Client: The target is a DUF2147 domain-containing protein from Beijerinckiaceae: MNHLTAAAAAIIAALSSPSVASPAGEWRIADGTANVAIRSCGANFCGYVSWAKDSDMIGKPVLISMKPNGDVWAGSIVNARDGQKYIGRMSLRGEQVLKVEGCVLGGMICGGQQWSRLK

The starting nanobody, numbered sequentially along its chain, is: EVQVVESGGGLVQPGGSLRLSCAASGFSFSDDAGNLGWYRQAPGNQHERVAIIFSSGSTKYPDSVKGRFTISRDNAKNTGYLQMNSLKSEDTAVYYCATVDFHILRGIHIYWGQGTQVTVSS

Co-folded model of the target and the binder:
């Protein structure tokens, strides 16, 4: 009795793979004066100025050896102008926001920013 | 110039409460770069951080004050606060606020106040 066939509907299943969000990519800093490209460097992540209003800063390293530790990556931040290093931490707030902290005095005094993902 | 000034210290009995204020000028708490921390130093001791509030509104406390101390801020008034409840004699110290300007290309700059004395004594 049931012998009519409908045309096959094209079912486009967008397969959403579960993925661990990564800090790799390109990030705009809070005041918009620079972008930082974060890439794998061995088992860690490193960050370099990919664009800056001050073009002399482009290409300089600013995040060094950011090691994974749970939901946080920790390593060093370098002030590209004077080479001063501080304790650095970063963590994702969703996929589009990166919280970046710099600390001095053995981690006692910290400041932070939120960066926006460009890529 | 960035300047921070603490106020609200004083003498209080154990179990009492105080509210400290940190008024900042030349610096805006509303930017992502701004954080506020409260620190204390008792005679003969190193500085201890007792609260930090980030520009996002997130807070952190050491176990020694967690549940008793609350940091907050009013960005429109450029003023931070530390509510201290259930005070103990070991809370006796000079309390400092510090604001931190962090920028990936400019580095970290720290601005301390002169401190306000808190004395918890029966």
């Amino acid at each position: 009795m049931n012998h009519l066939t409908a045309a096959a509907a094209a079912i486009i299943a967008a397969l959403s793979s579960p993925s661990v969000a990564s800090p790799a990519g390109e990030w705009r800093i809070a005041d918009g004066t620079a972008n930082v490209a974060i890439r794998s460097c061995g088992a860690n992540f490193c960050g370099y100025v990919s664009w800056a209003k001050d073009s002399d800063m482009i290409g300089k390293p600013v995040l060094i050896s950011m090691k994974p530790n749970g939901d946080v990556w920790a390593g060093s931040i370098v002030n590209a102008r004077d080479g001063q290093k501080y304790i650095g931490r970063m963590s994702l707030r969703g996929e589009q926001v990166l919280k970046v902290e710099g600390c001095v005095l053995g981690g006692m005094i910290c400041g932070g920013q939120q960066w926006s993902r460009l890529k | 110039e960035v300047q921070v000034v603490e106020s609200g210290g004083g003498l209080v009995q154990p179990g009492g409460s105080l509210r400290l204020s940190c008024a900042a000028s030349g610096f805006s708490f509303s930017d992502d770069a701004g954080n506020l921390g409260w620190y204390r130093q008792a005679p003969g001791n190193q500085h201890e951080r007792v609260a930090i509030i980030f520009s996002s509104g997130s807070t952190k406390y050491p176990d020694s004050v967690k549940g008793r101390f609350t940091i907050s801020r009013d960005n429109a008034k450029n003023t931070g606060y530390l509510q201290m409840n259930s005070l103990k004699s070991e809370d006796t110290a000079v309390y400092y606020c510090a604001t931190v300007d962090f920028h990936i290309l400019r580095g970290i700059h720290i601005y301390w106040g002169q401190g306000t004395q808190v004395t918890v004594s029966s």

Consultant: All structures and binding outcomes here are computed predictions, not measurements.

Client: The first design is I to L at position 110, in CDR3, where isoleucine rests against target V104 and I109. Does it gain or lose affinity?

Consultant: Neither; predicted affinity is conserved, so the starting design remains the current lead. Leucine keeps target V104 and trades I109 for L105, apparently an even hydrophobic exchange.

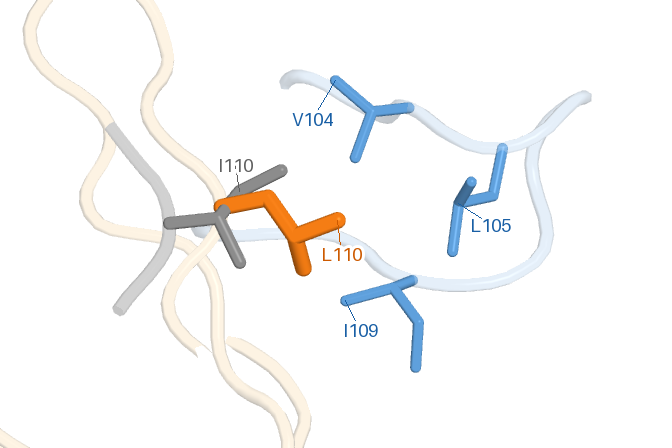
I to L at position 110, old side chain gray and new orange, with target V104, L105 and I109 in blue. The close-ups each come from a single predicted structure, whose polar contacts are dashed; a bond that most other predictions lack is treated as absent in the text.

Client: CDR3's I104 nestles among target I29, V62, I77 and W115. True or false: I to N at position 104 would outperform the current lead.

Consultant: False, it is predicted to bind far worse. The model gives no reliable pose, but a polar amide probably suits that hydrophobic pocket poorly.

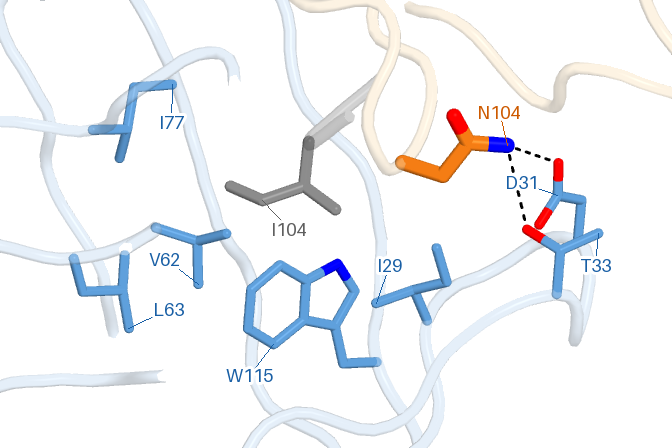
I to N at position 104, with target I29, V62, I77 and W115.

Client: Take S to Y at position 58, V to F at position 100 and F to Y at position 102. Binder S58 has no stable contact, V100 meets target C110 and G111, and F102 lies against target I77, V100, G102 and G111 to Q113. Would binding get stronger?

Consultant: No, it is predicted to weaken. Binder Y58 stays free and F100 adds target I109. Binder Y102 hydrogen-bonds to the target's V78 backbone but leaves the glycines. That lost packing may matter, though no single edit can be blamed.

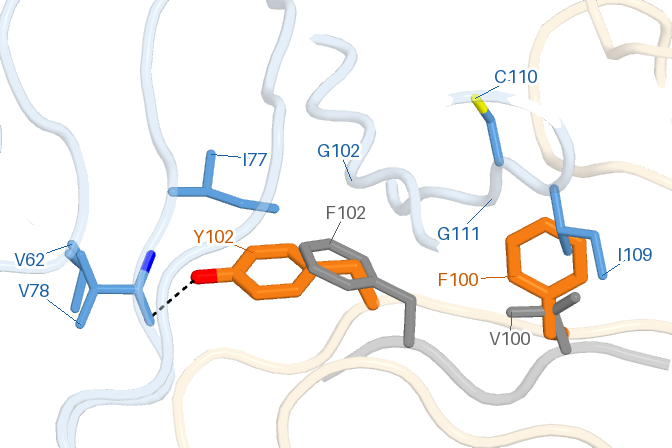
F to Y at position 102 and V to F at position 100, with target I77, V78 and I109 to G111.

Client: CDR1's N35 only grazes target C110 to G112. Weaker or stronger with N to M at position 35?

Consultant: Neither, by prediction. Methionine settles against target C110, seemingly adding too little to matter.

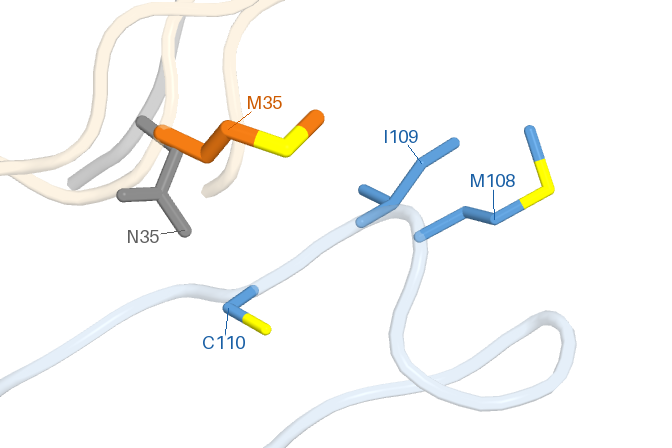
N to M at position 35, the old binder overlaid on the new pose, with target M108, I109 and C110.

Client: Does S to T at position 58, a CDR2 site without lasting target contact, gain or lose affinity?

Consultant: Neither; modelled affinity holds, probably because threonine does not engage the target either.

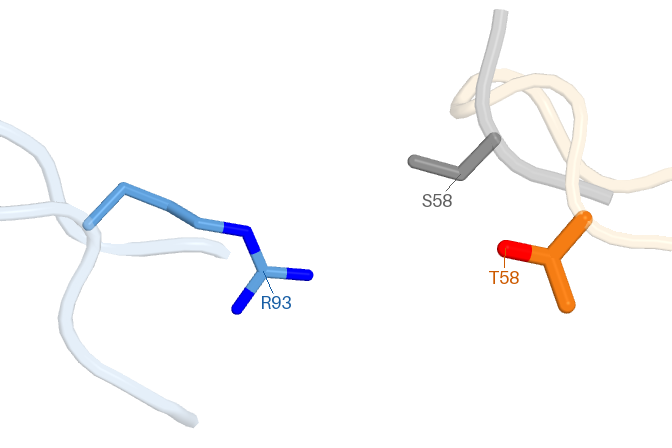
S to T at position 58, with target R93.

Client: CDR3's I108 touches target Y86 and G102 to V104. True or false: I to L at position 108 would beat the current lead.

Consultant: False, the two are predicted to tie. Leucine keeps target Y86 and V104, and its backbone hydrogen-bonds to Y86, perhaps offsetting the packing it loses.

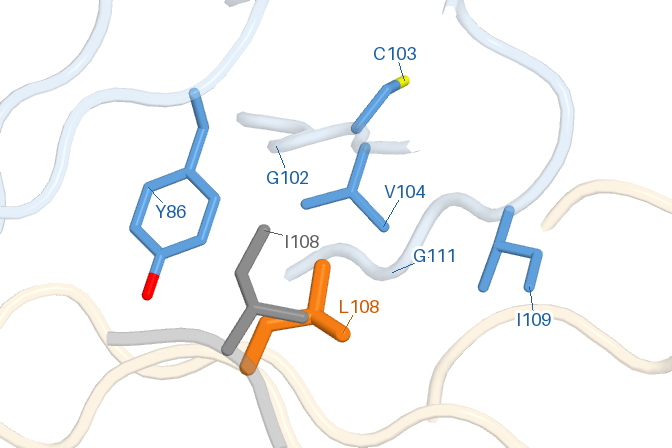
I to L at position 108, with target Y86 and G102 to V104.

Client: CDR2's S56 brushes target Q114. With S to R at position 56, would binding get stronger?

Consultant: No, it is expected to stay about the same. Arginine lies along target Q114 but finds no salt bridge, which may limit its value.

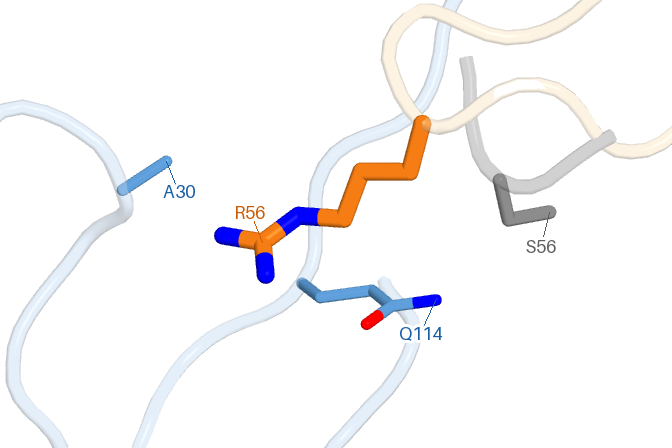
S to R at position 56, with target A30 and Q114.

Client: CDR3's L105 leans on target M57. Weaker or stronger with L to V at position 105?

Consultant: Neither, as computed. Valine still reaches target M57, so a smaller hydrophobic side chain seems sufficient.

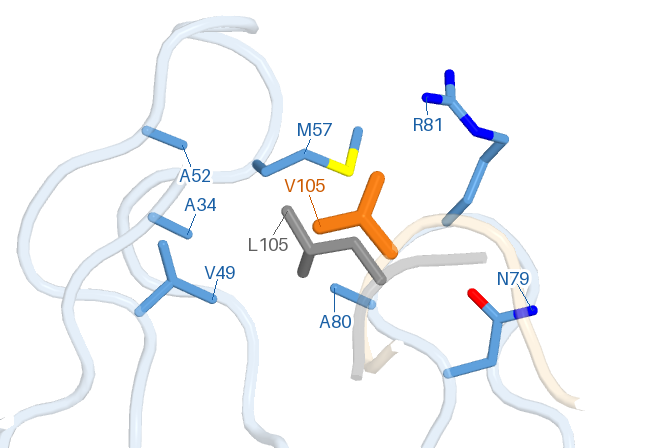
L to V at position 105, with target M57, A80 and R81.

Client: Besides covering target I77, V100 and the glycines, binder F102 hydrogen-bonds through its backbone to target Q113. Does F to P at position 102 gain or lose affinity?

Consultant: It gains a great deal of predicted affinity and becomes the current lead. Proline loses that bond and target I77 and V100, but keeps the glycines and Q113 and adds Y86. Elsewhere, binder Y39 and R49 gain hydrogen bonds to the target backbone at M108 and G107, and binder I52 meets target C110. The rigid ring may shape CDR3 so that the nanobody seats better.

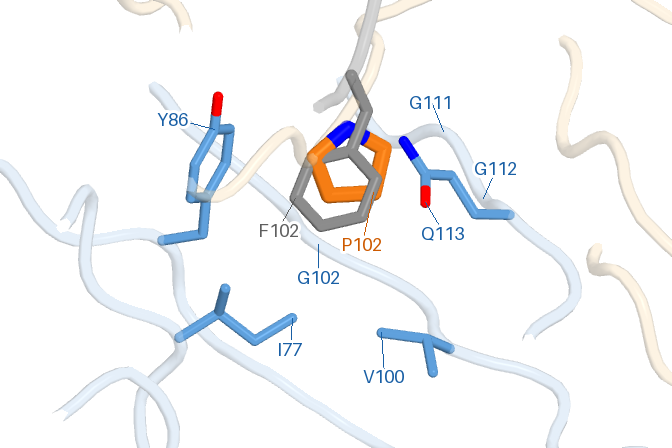
F to P at position 102, with target I77, Y86, G102 and G111 to Q113.

Client: Now combine A to L at position 33, N to D at position 35 and P to F at position 102, replacing that proline on the glycines. Binder A33 skims target G112 to Q114, while N35 now touches target E101, C110 and G111. True or false: this would outperform the current lead.

Consultant: True, it is predicted to bind better, and all three edits carry forward. Binder L33 covers target Q113 and Q114, and F102 regains its earlier contacts. Binder D35 hydrogen-bonds to the target's C110 backbone through both backbone and side chain, despite the like charge of target E101 nearby. Only positions 33 and 35 now differ from the start, so that pair seems to help by anchoring CDR1, though their shares are unknown.

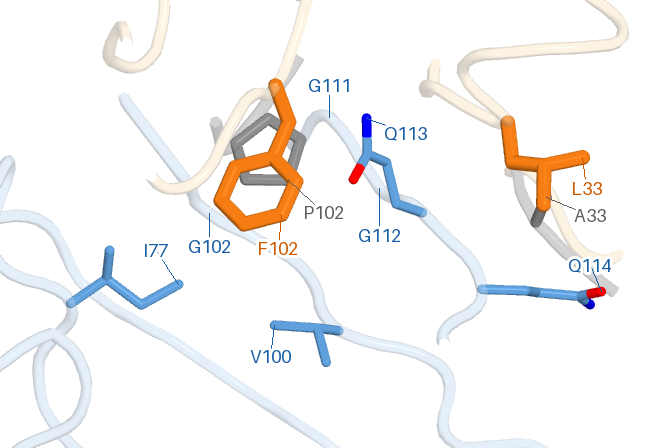
P to F at position 102 and A to L at position 33, with target I77, V100 and G111 to Q114.

Client: Binder V100 sits against target I109, C110 and G111. With V to A at position 100, would binding get stronger?

Consultant: No, modelled binding weakens. Alanine retains only target I109, and binder F102 loses its packing against target G112 and Q113. Valine's bulk probably supports this whole patch.

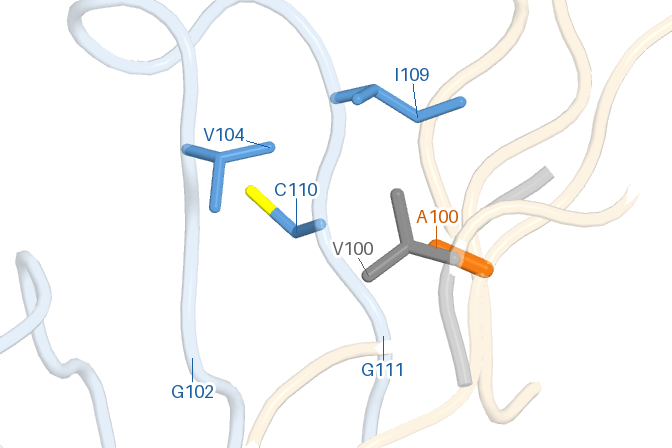
V to A at position 100, with target I109, C110 and G111.

Client: CDR1's L36 makes no consistent target contact. Weaker or stronger with L to I at position 36?

Consultant: Neither, in the predictions. Isoleucine just grazes target I109, presumably too lightly to count.

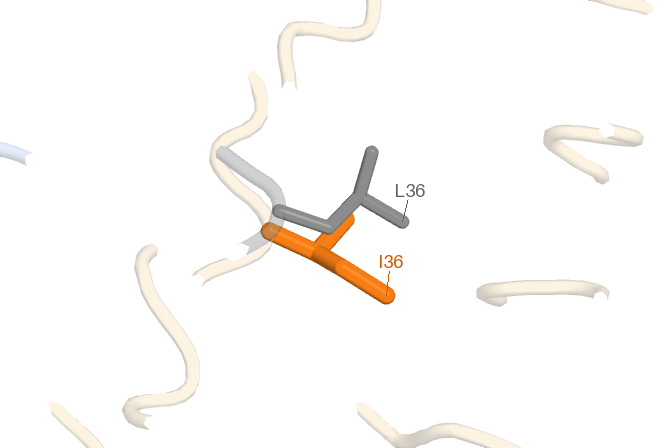
L to I at position 36, with no target residue near enough to draw.

Client: Consider G to E at position 37, V to A at position 100 and R to Y at position 106. Binder G37 brushes target I109, V100 covers target I109 to G111, and R106 forms a salt bridge with target D31. Is affinity gained or lost?

Consultant: Predicted affinity drops sharply. Binder E37 and A100 both touch target I109, while Y106 trades the salt bridge for packing and a hydrogen bond with target R81. The alanine alone costs less, so the charge beside a hydrophobic residue, the missing bridge, or both probably add harm.

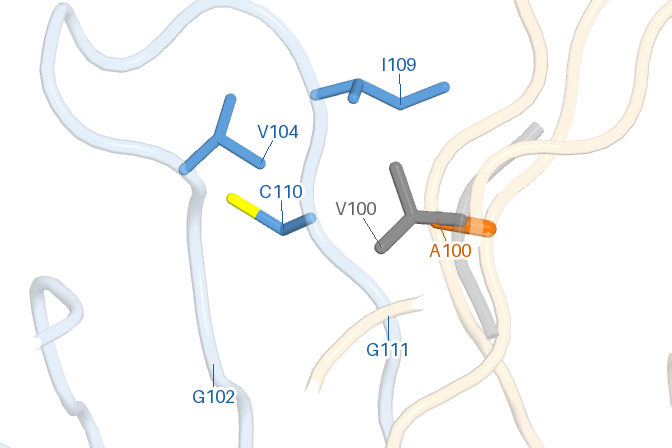
V to A at position 100, with target V104 and I109 to G111.

Client: Binder D35 holds the target's C110 backbone, near E101. True or false: D to I at position 35 would outperform the current lead.

Consultant: False, it is predicted to fall far short. Isoleucine touches target I109 and C110 and keeps the backbone pairing, but cannot make the side-chain hydrogen bond. Binder L33, R49 and I52 lose contacts too. Since methionine ties with asparagine in the starting design, the lost bond or isoleucine's branched shape is a likelier cause than hydrophobicity alone.

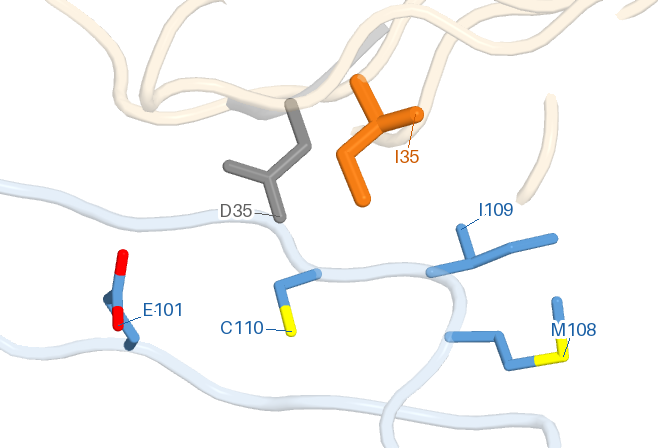
D to I at position 35, with target E101, I109 and C110.

Client: CDR1's G34 lightly touches target C110 to G112. Weaker or stronger with G to A at position 34?

Consultant: Stronger, by prediction, making this the current lead. Alanine only skims target C110 and G111, while binder I108 gains target I77 and binder S55 loses a hydrogen bond to target K99. These contacts do not clearly explain the gain; alanine may stiffen CDR1.

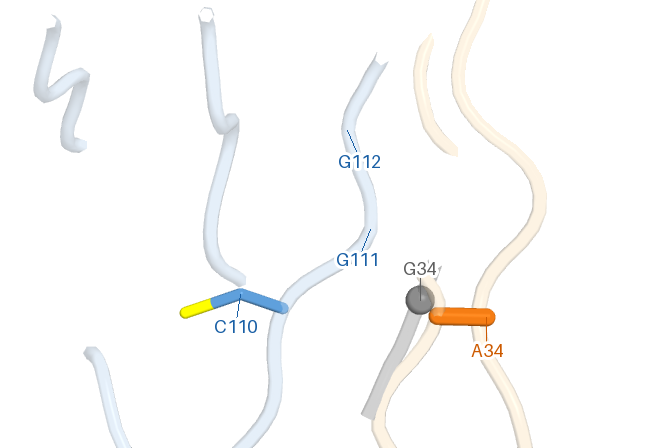
G to A at position 34, with target C110, G111 and G112.

Client: Which design is best overall?

Consultant: That one, with predicted binding far better than the start. It carries A to L at position 33, G to A at position 34 and N to D at position 35: EVQVVESGGGLVQPGGSLRLSCAASGFSFSDDLADLGWYRQAPGNQHERVAIIFSSGSTKYPDSVKGRFTISRDNAKNTGYLQMNSLKSEDTAVYYCATVDFHILRGIHIYWGQGTQVTVSS

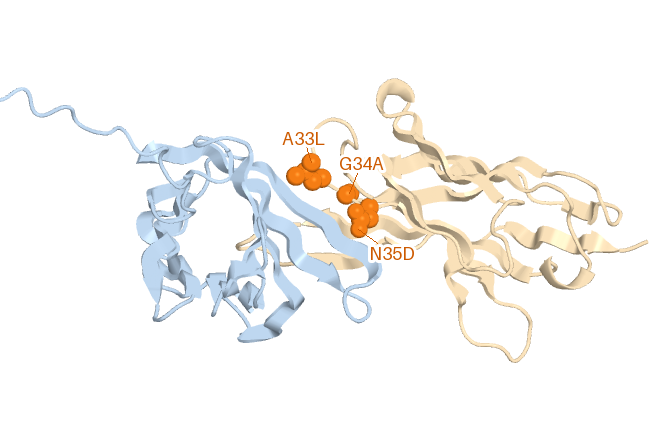
The final complex, target pale blue and binder pale orange, with side chains that differ from the start as orange spheres.

Client: What does this target want from a binder?

Consultant: The predictions favor hydrophobic CDR3 side chains: I104 in the pocket by target W115, V100 against target I109 to G111, and F102 over the glycines. Proline also does well at 102, though it appears only with the original CDR1. Binder positions 105, 108 and 110 tolerate similar aliphatic residues, while H103 and R106 offer polar partners to target D31.

In CDR1, they favor leucine at 33, alanine at 34 and a hydrogen-bonding aspartate at 35, lying along the target strand from C110 to Q114. They disfavor asparagine at binder position 104, alanine at 100 and isoleucine at 35. Enlarging 100 and 102 together, or adding a charge at 37 while removing R106, also looks unfavorable, though that evidence comes only from combined edits.